Client: How does a nanobody grip a site where greasy side chains lie among asparagines and a tyrosine? It has to cover nonpolar surface without stranding polar groups that would otherwise bond to water. My target is a polyketide cyclase from Streptomycetaceae.

Target sequence: MWNHEVSAEGAVSVSAVWERYVDLATWPQWNPGTTKVELKGPFASGTEGVITNGYGEVPFTLTAVVDQQSFVMESPVNETVLLRTSCRVEAAGDGARITHRVELDGAGAEELGNQMGETLSKNLTDGVTTLSAAG

Starting nanobody: QVQLQESGGGLVQPGGSLRLSCAASGFTFSGYVSSWVRQAPGEGREWVSSINESLRTTWYADSVKGRFTIARDNVKNTLYLLMDSLKSDDTAVYYCAKTLVLMNYPGKPYWGQGTQVTVSS

Here is the predicted structure of the unmutated complex.
Amino acid sequence: MWNHEVSAEGAVSVSAVWERYVDLATWPQWNPGTTKVELKGPFASGTEGVITNGYGEVPFTLTAVVDQQSFVMESPVNETVLLRTSCRVEAAGDGARITHRVELDGAGAEELGNQMGETLSKNLTDGVTTLSAAG
Amino acid sequence: QVQLQESGGGLVQPGGSLRLSCAASGFTFSGYVSSWVRQAPGEGREWVSSINESLRTTWYADSVKGRFTIARDNVKNTLYLLMDSLKSDDTAVYYCAKTLVLMNYPGKPYWGQGTQVTVSS
Repeated sequence: MWNHEVSAEGAVSVSAVWERYVDLATWPQWNPGTTKVELKGPFASGTEGVITNGYGEVPFTLTAVVDQQSFVMESPVNETVLLRTSCRVEAAGDGARITHRVELDGAGAEELGNQMGETLSKNLTDGVTTLSAAG
Repeated sequence: QVQLQESGGGLVQPGGSLRLSCAASGFTFSGYVSSWVRQAPGEGREWVSSINESLRTTWYADSVKGRFTIARDNVKNTLYLLMDSLKSDDTAVYYCAKTLVLMNYPGKPYWGQGTQVTVSS
């Protein structure tokens, strides 16, 4: 298993960040590399969706959703490696703390993570930094 | 050391057909998105087609949809672009590329060196 987690705090409210999570049209603004996200149903556990970037489409499943708190999504990378992304927001002082975590799990996950880790870390950091900004 | 090598380009008359190949070596992971991208003289690069190697999903630019077919031979680790009904506007250097497509990682593509396709009467 390979994983990486980043956090940022800012003067944003928990509800404002949550609204950015559930409004799929906003994802290209805070999730680097994404051009479109679609869901085949509500923003809820079990719903399937598709993420698009300039190079292709990747199916995913929301595997957990806790309203106003967190969600988890999973997508296959290949036959043996699964990508799991966790996004959560919690109150912190007068604002919020945003924590994003990525995990690669399965045979070959560590090698893939070693190859990709710098880019994944930068993109996660950019994402939480963007979401935590007061506006 | 990863390597991509295109072949199969050439001179063809309008309405003709070609098959491009891209041989990949040194890749130890699966799950890449493989793409064809072309560049006409004096123009920027234009995306043509992609295939997700694991999920087998294919995509095409509107300008080639219905005329071009992307395919992959998993045994030979070779990507193909079957081009039919070629037009002069299809004249370009065609590159293959491989990149990972993940939620947080568009990745830096690996590129081949390109193969020239010329469509002229």

Consultant: All structures and outcomes here are a model's predictions, untested by experiment. Numbering is sequential along each chain, with no antibody scheme. At the start, the binder's CDR3 loop meets target residues such as I51, M73, L83 and M116, while CDR1 and CDR2 both reach target N78. Each mutant is compared with the best design so far, the reference.

Client: What about S54A/Y105F? Binder S54 in CDR2 rests against target N78, and Y105 in CDR3 against target M116, T119 and L120.

Consultant: The mutant ranks higher and becomes the reference. A54 stays against N78, F105 now leans on target N123, and binder P109 loses target Y55. Each replacement removes a hydroxyl, which may make burial cheaper, but neither can be credited alone.

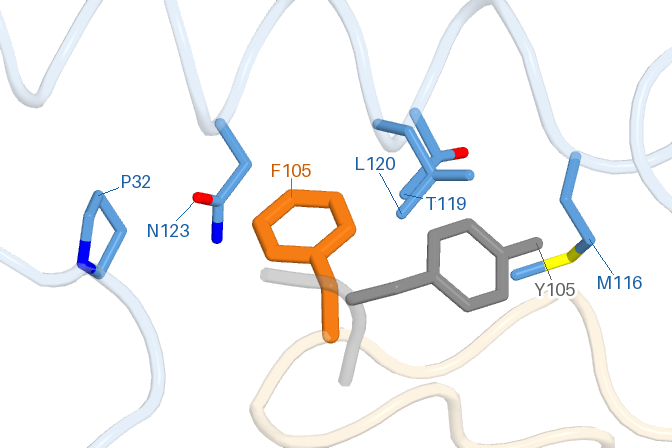
Y105F near target P32, M116, T119, L120 and N123, with the old side chain gray, the new one orange and target residues blue. In every panel, a dashed line is a polar contact in that particular model; a bond that most other predictions lack is treated as absent in the text.

Client: And L102I? That CDR3 leucine touches target V77, L112, M116 and L120.

Consultant: It is a poorer predicted binder, so L102 stays. No reliable bound arrangement emerges. Isoleucine is just as greasy but branches nearer the backbone, which suggests that shape matters here.

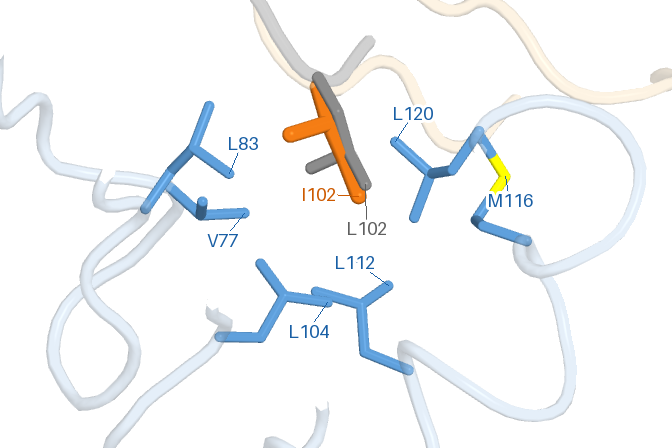
L102I among target V77, L83, L112, M116 and L120.

Client: What does A54W/P106I do? Binder A54 touches target N78, and P106 in CDR3 touches target Y55.

Consultant: The modelled interaction gets stronger, and both replacements carry forward. W54 spreads across target V77, N78 and E79, while I106 meets N53 as well as Y55. Nearby, binder N104 gains a hydrogen bond to target N123 and F105 reaches target L83, though L102 loses target L120. The broad indole may cover the target loop better, and removing proline may let CDR3 settle differently; their shares are unknown.

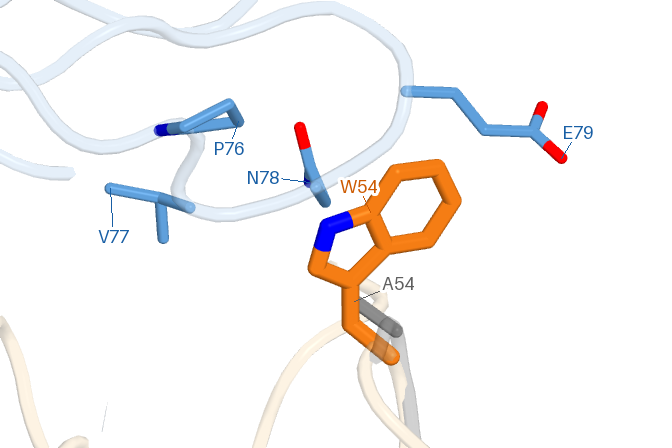
A54W beside target P76, V77, N78 and E79.

Client: How about T57N/F105W? Binder T57 in CDR2 only grazes target E57, while F105 sits among target L83, V102, L120, N123 and L124.

Consultant: This ranks lower, and neither is kept. N57 still just brushes E57. W105 retains the phenylalanine's partners and adds T119, but binder N104 loses its bond to target N123, and binder W59 leaves target Y55. The larger ring may displace its neighbours, although T57N could also contribute.

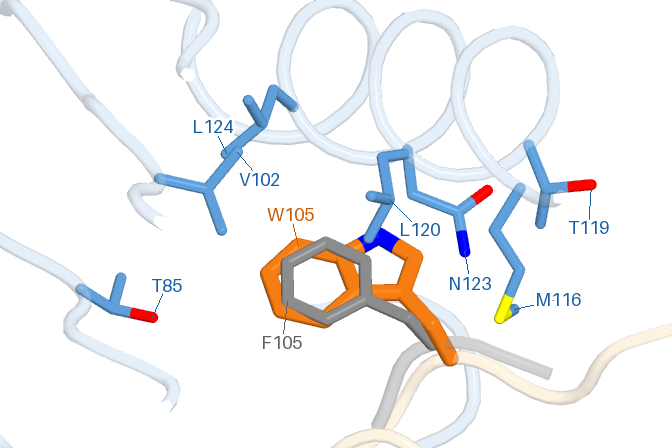
F105W among target V102, T119, L120, N123 and L124.

Client: What happens with L100S? This CDR3 leucine lies against the target's helical residues L112, Q115 and M116.

Consultant: The modelled interaction gets far weaker, so L100 remains. The mutant has no dependable placement on the target. Serine is probably too short and polar to cover that largely nonpolar patch.

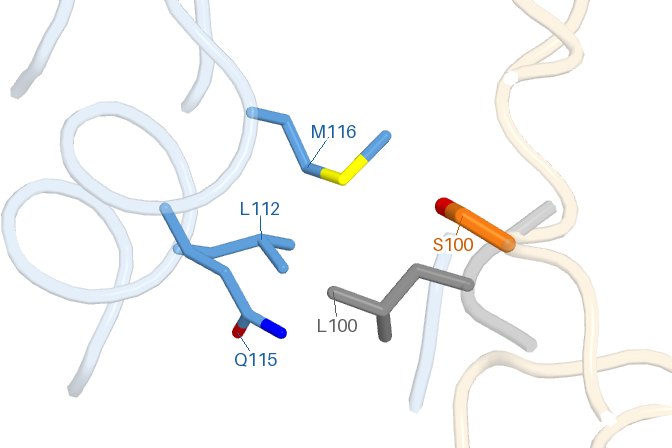
L100S beside target L112, Q115 and M116.

Client: And Y32H in CDR1, where the tyrosine just brushes target Q115?

Consultant: It ranks lower and is set aside. H32 has no consistent target partner. Binder F29 loses target V77, and N104 loses both its contact with target G33 and its bond to N123. The tyrosine may help position the binding loops despite its light contact.

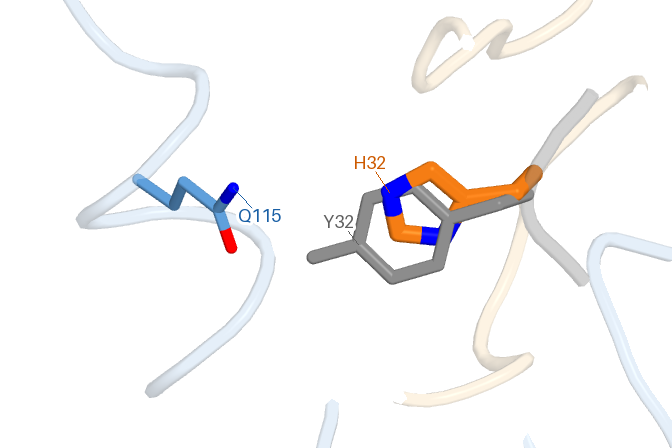
Y32H near target Q115.

Client: What about S50F? That CDR2 serine makes only glancing contact with target Y55.

Consultant: The mutant is a better predicted binder and the new reference. F50 packs against Y55, plausibly giving that ring a nonpolar partner that serine is too small to supply. Other contacts shift too. Binder Y32 now hydrogen-bonds to target Q115, F29 trades target V77 for G108 and E111, and W59 leaves target Y55 and G56.

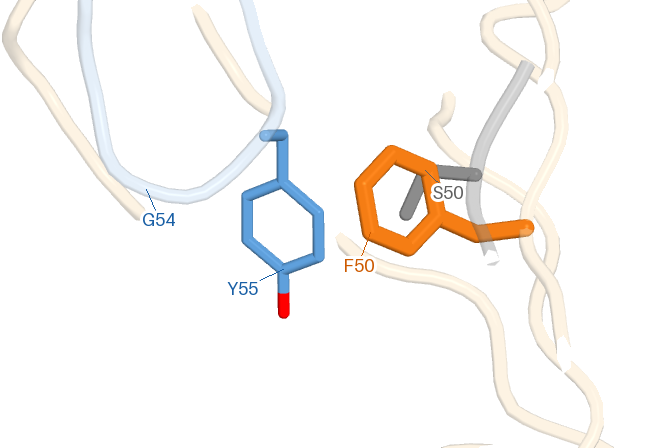
S50F beside target G54 and Y55.

Client: How does F105G fare? The binder's ring touches target L83, V102, L120, N123 and L124.

Consultant: It ranks far lower, and F105 stays. Glycine merely skims target M116, T119, L120 and N123, and binder W54 loses a hydrogen bond to the backbone of target P76. Removing the ring probably leaves a hydrophobic hollow unfilled, which new contacts from binder M103 and N104 do not offset.

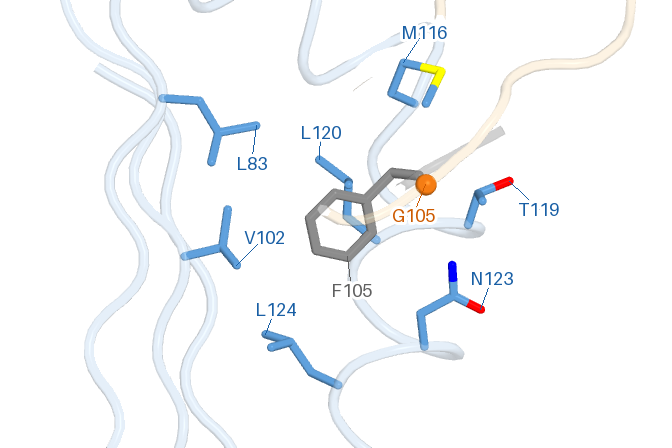
F105G among target L83, V102, L120, N123 and L124.

Client: What of T58I/K108E? Neither binder T58 in CDR2 nor K108 in CDR3 holds a lasting target contact.

Consultant: The ranking is essentially unchanged, so the reference stands. Neither new side chain engages the target either. Both replacements could be neutral, or their effects could cancel.

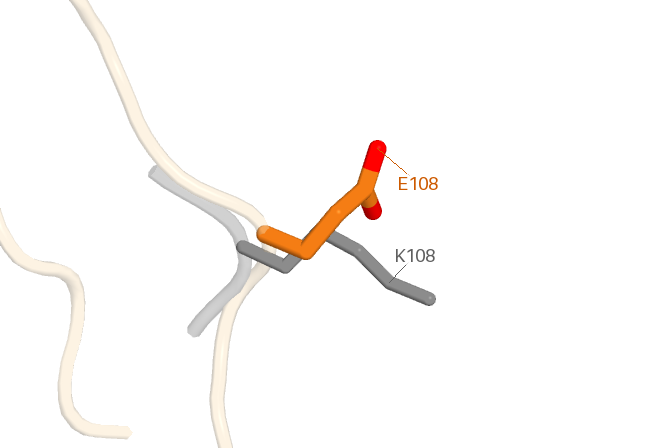
K108E, with no target residue close enough to be drawn.

Client: And G107I? This CDR3 glycine lightly touches target M116 and T119.

Consultant: That is a far poorer predicted binder, so G107 is retained. The complex is too uncertain to read contacts from. There may be no room for a branched side chain beside the target helix, or the loop may need a bend that glycine permits.

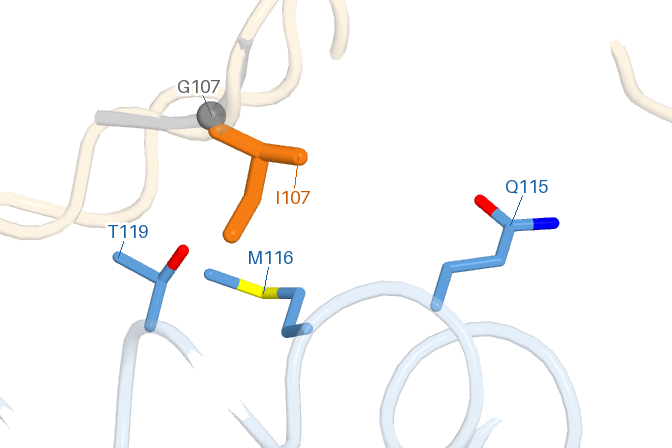
G107I near target Q115, M116 and T119.

Client: What does F29I do? The CDR1 phenylalanine rests on target G108, E111 and L112.

Consultant: The modelled interaction stays about level, and the reference keeps F29. I29 touches target E111, L112 and Q115, and binder T28 gains a hydrogen bond to E111. Meanwhile W54 loses its bond to target P76, and L55 leaves target V58 and P59. Another hydrophobic side chain seems to serve here, with gains and losses perhaps balancing.

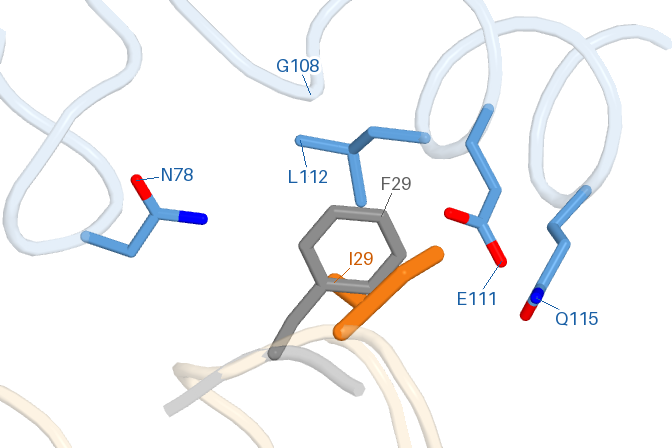
F29I near target G108, E111, L112 and Q115.

Client: How about N104F/I106P? Binder N104 hydrogen-bonds to target N31 and the backbone of P32, and lies against G33. Binder I106 touches target N53 and Y55.

Consultant: The pair ranks far lower and is dropped. No trustworthy binding arrangement appears. Phenylalanine cannot make the amide's hydrogen bonds, and proline restricts the backbone. Since earlier designs accommodate P106, I suspect N104F more, but this mutant does not separate them.

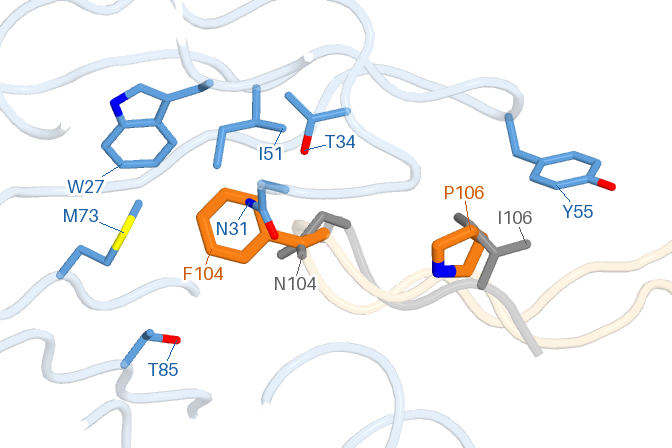
N104F/I106P with target W27, N31, T34, I51, Y55, M73 and T85.

Client: What about G31I? That CDR1 glycine sits at the fringe of target V77 and N78.

Consultant: The modelled interaction becomes much weaker, so G31 stays. I31 does pack against target V77, N78 and L112, but binder Y32 and W54 lose their hydrogen bonds to target Q115 and P76, respectively. The added bulk may push neighbouring residues out of position.

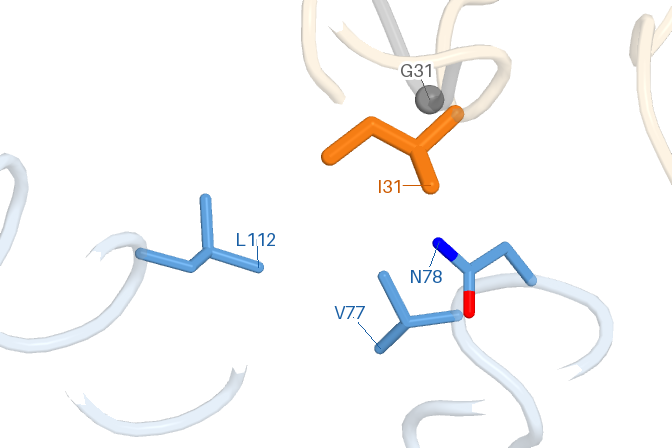
G31I beside target V77, N78 and L112.

Client: And G31R, replacing the same glycine next to target V77 and N78?

Consultant: It too ranks far lower and is discarded. R31 touches V77, while binder F29 loses target G108 and E111, and W54 again loses its bond to P76. With a greasy and a charged replacement both costly, the likely need is small size or glycine's backbone freedom.

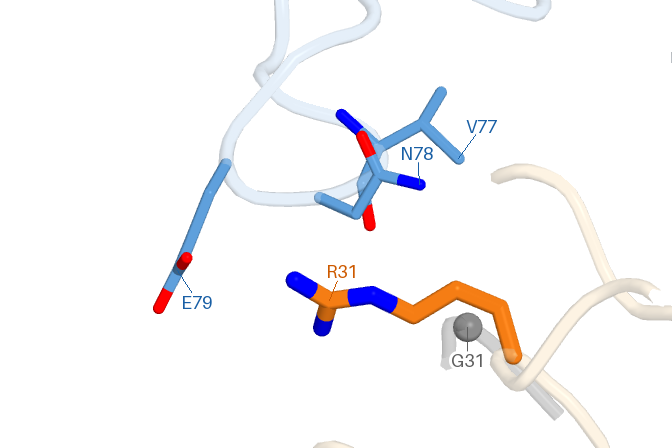
G31R beside target V77, N78 and E79.

Client: What happens with K108E alone? The binder's lysine has no regular partner on the target.

Consultant: This is a better predicted binder, and it becomes the reference. E108 has no regular partner either, and binder F29 loses target G108, so the contacts do not explain the gain. Because T58I/K108E is level with the same reference, T58I may mask a benefit, though that is tentative.

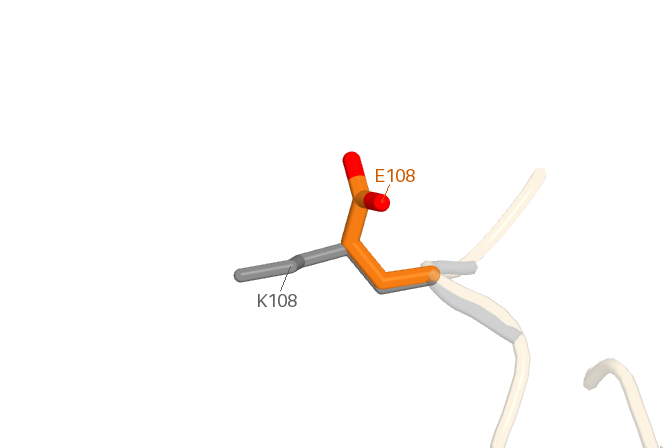
K108E, with no target residue near enough to appear.

Client: How does F50S/F105Y fare? Binder F50 lies against target Y55, and F105 among target L83, V102, L120, N123 and L124.

Consultant: The modelled interaction gets far weaker, so both phenylalanines stay. S50 hydrogen-bonds to the backbone of Y55, and Y105 shifts to target M116, T119 and L120. Binder W59 picks up target G56 and E57, but Y32 and W54 lose their bonds to target Q115 and P76. The tyrosine's hydroxyl may keep its ring out of the hollow, while serine gives up aromatic packing; either could account for the decline.

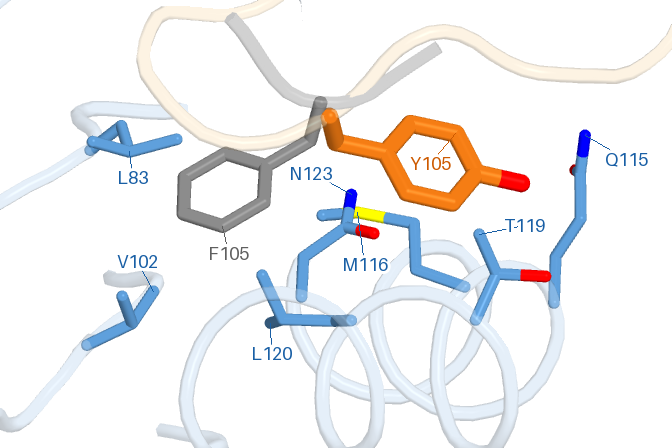
F105Y among target L83, V102, M116, T119, L120 and N123.

Client: Which design comes out best overall?

Consultant: The one carrying S50F/S54W/Y105F/P106I/K108E. It ranks far higher than the start, and its interface is predicted with confidence.

Final sequence: QVQLQESGGGLVQPGGSLRLSCAASGFTFSGYVSSWVRQAPGEGREWVSFINEWLRTTWYADSVKGRFTIARDNVKNTLYLLMDSLKSDDTAVYYCAKTLVLMNFIGEPYWGQGTQVTVSS

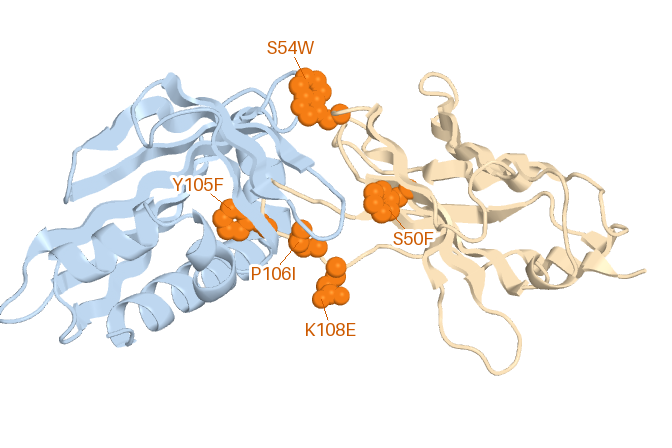
The whole final complex, with the target pale blue, the binder pale orange and side chains that differ from the start as orange spheres.

Client: So what does this target want from a binder?

Consultant: The predictions favor a hydrophobic CDR3 with well-fitted shapes. Binder L100 and L102 cover target L112 and M116. M103, never varied, lies among target I51, F60 and M73, and F105 occupies the hollow lined by target L83, V102, L120 and L124. Between these two, N104 supplies an amide for target N31, P32 and N123.

Around that core, they favor an aromatic side chain at binder position 50 against target Y55. W54 along target P76 to E79 and I106 against Y55 are supported as a pair. Binder Y32 is preferred to histidine near target Q115, position 29 accepts phenylalanine or isoleucine, and E108 helps for no evident reason.

They argue against bulk at binder G31 or G107, serine at 100, isoleucine at 102 and removal of the ring at 105. On evidence from paired replacements only, they also discourage a larger or hydroxyl-bearing ring at 105 and loss of the amide at 104.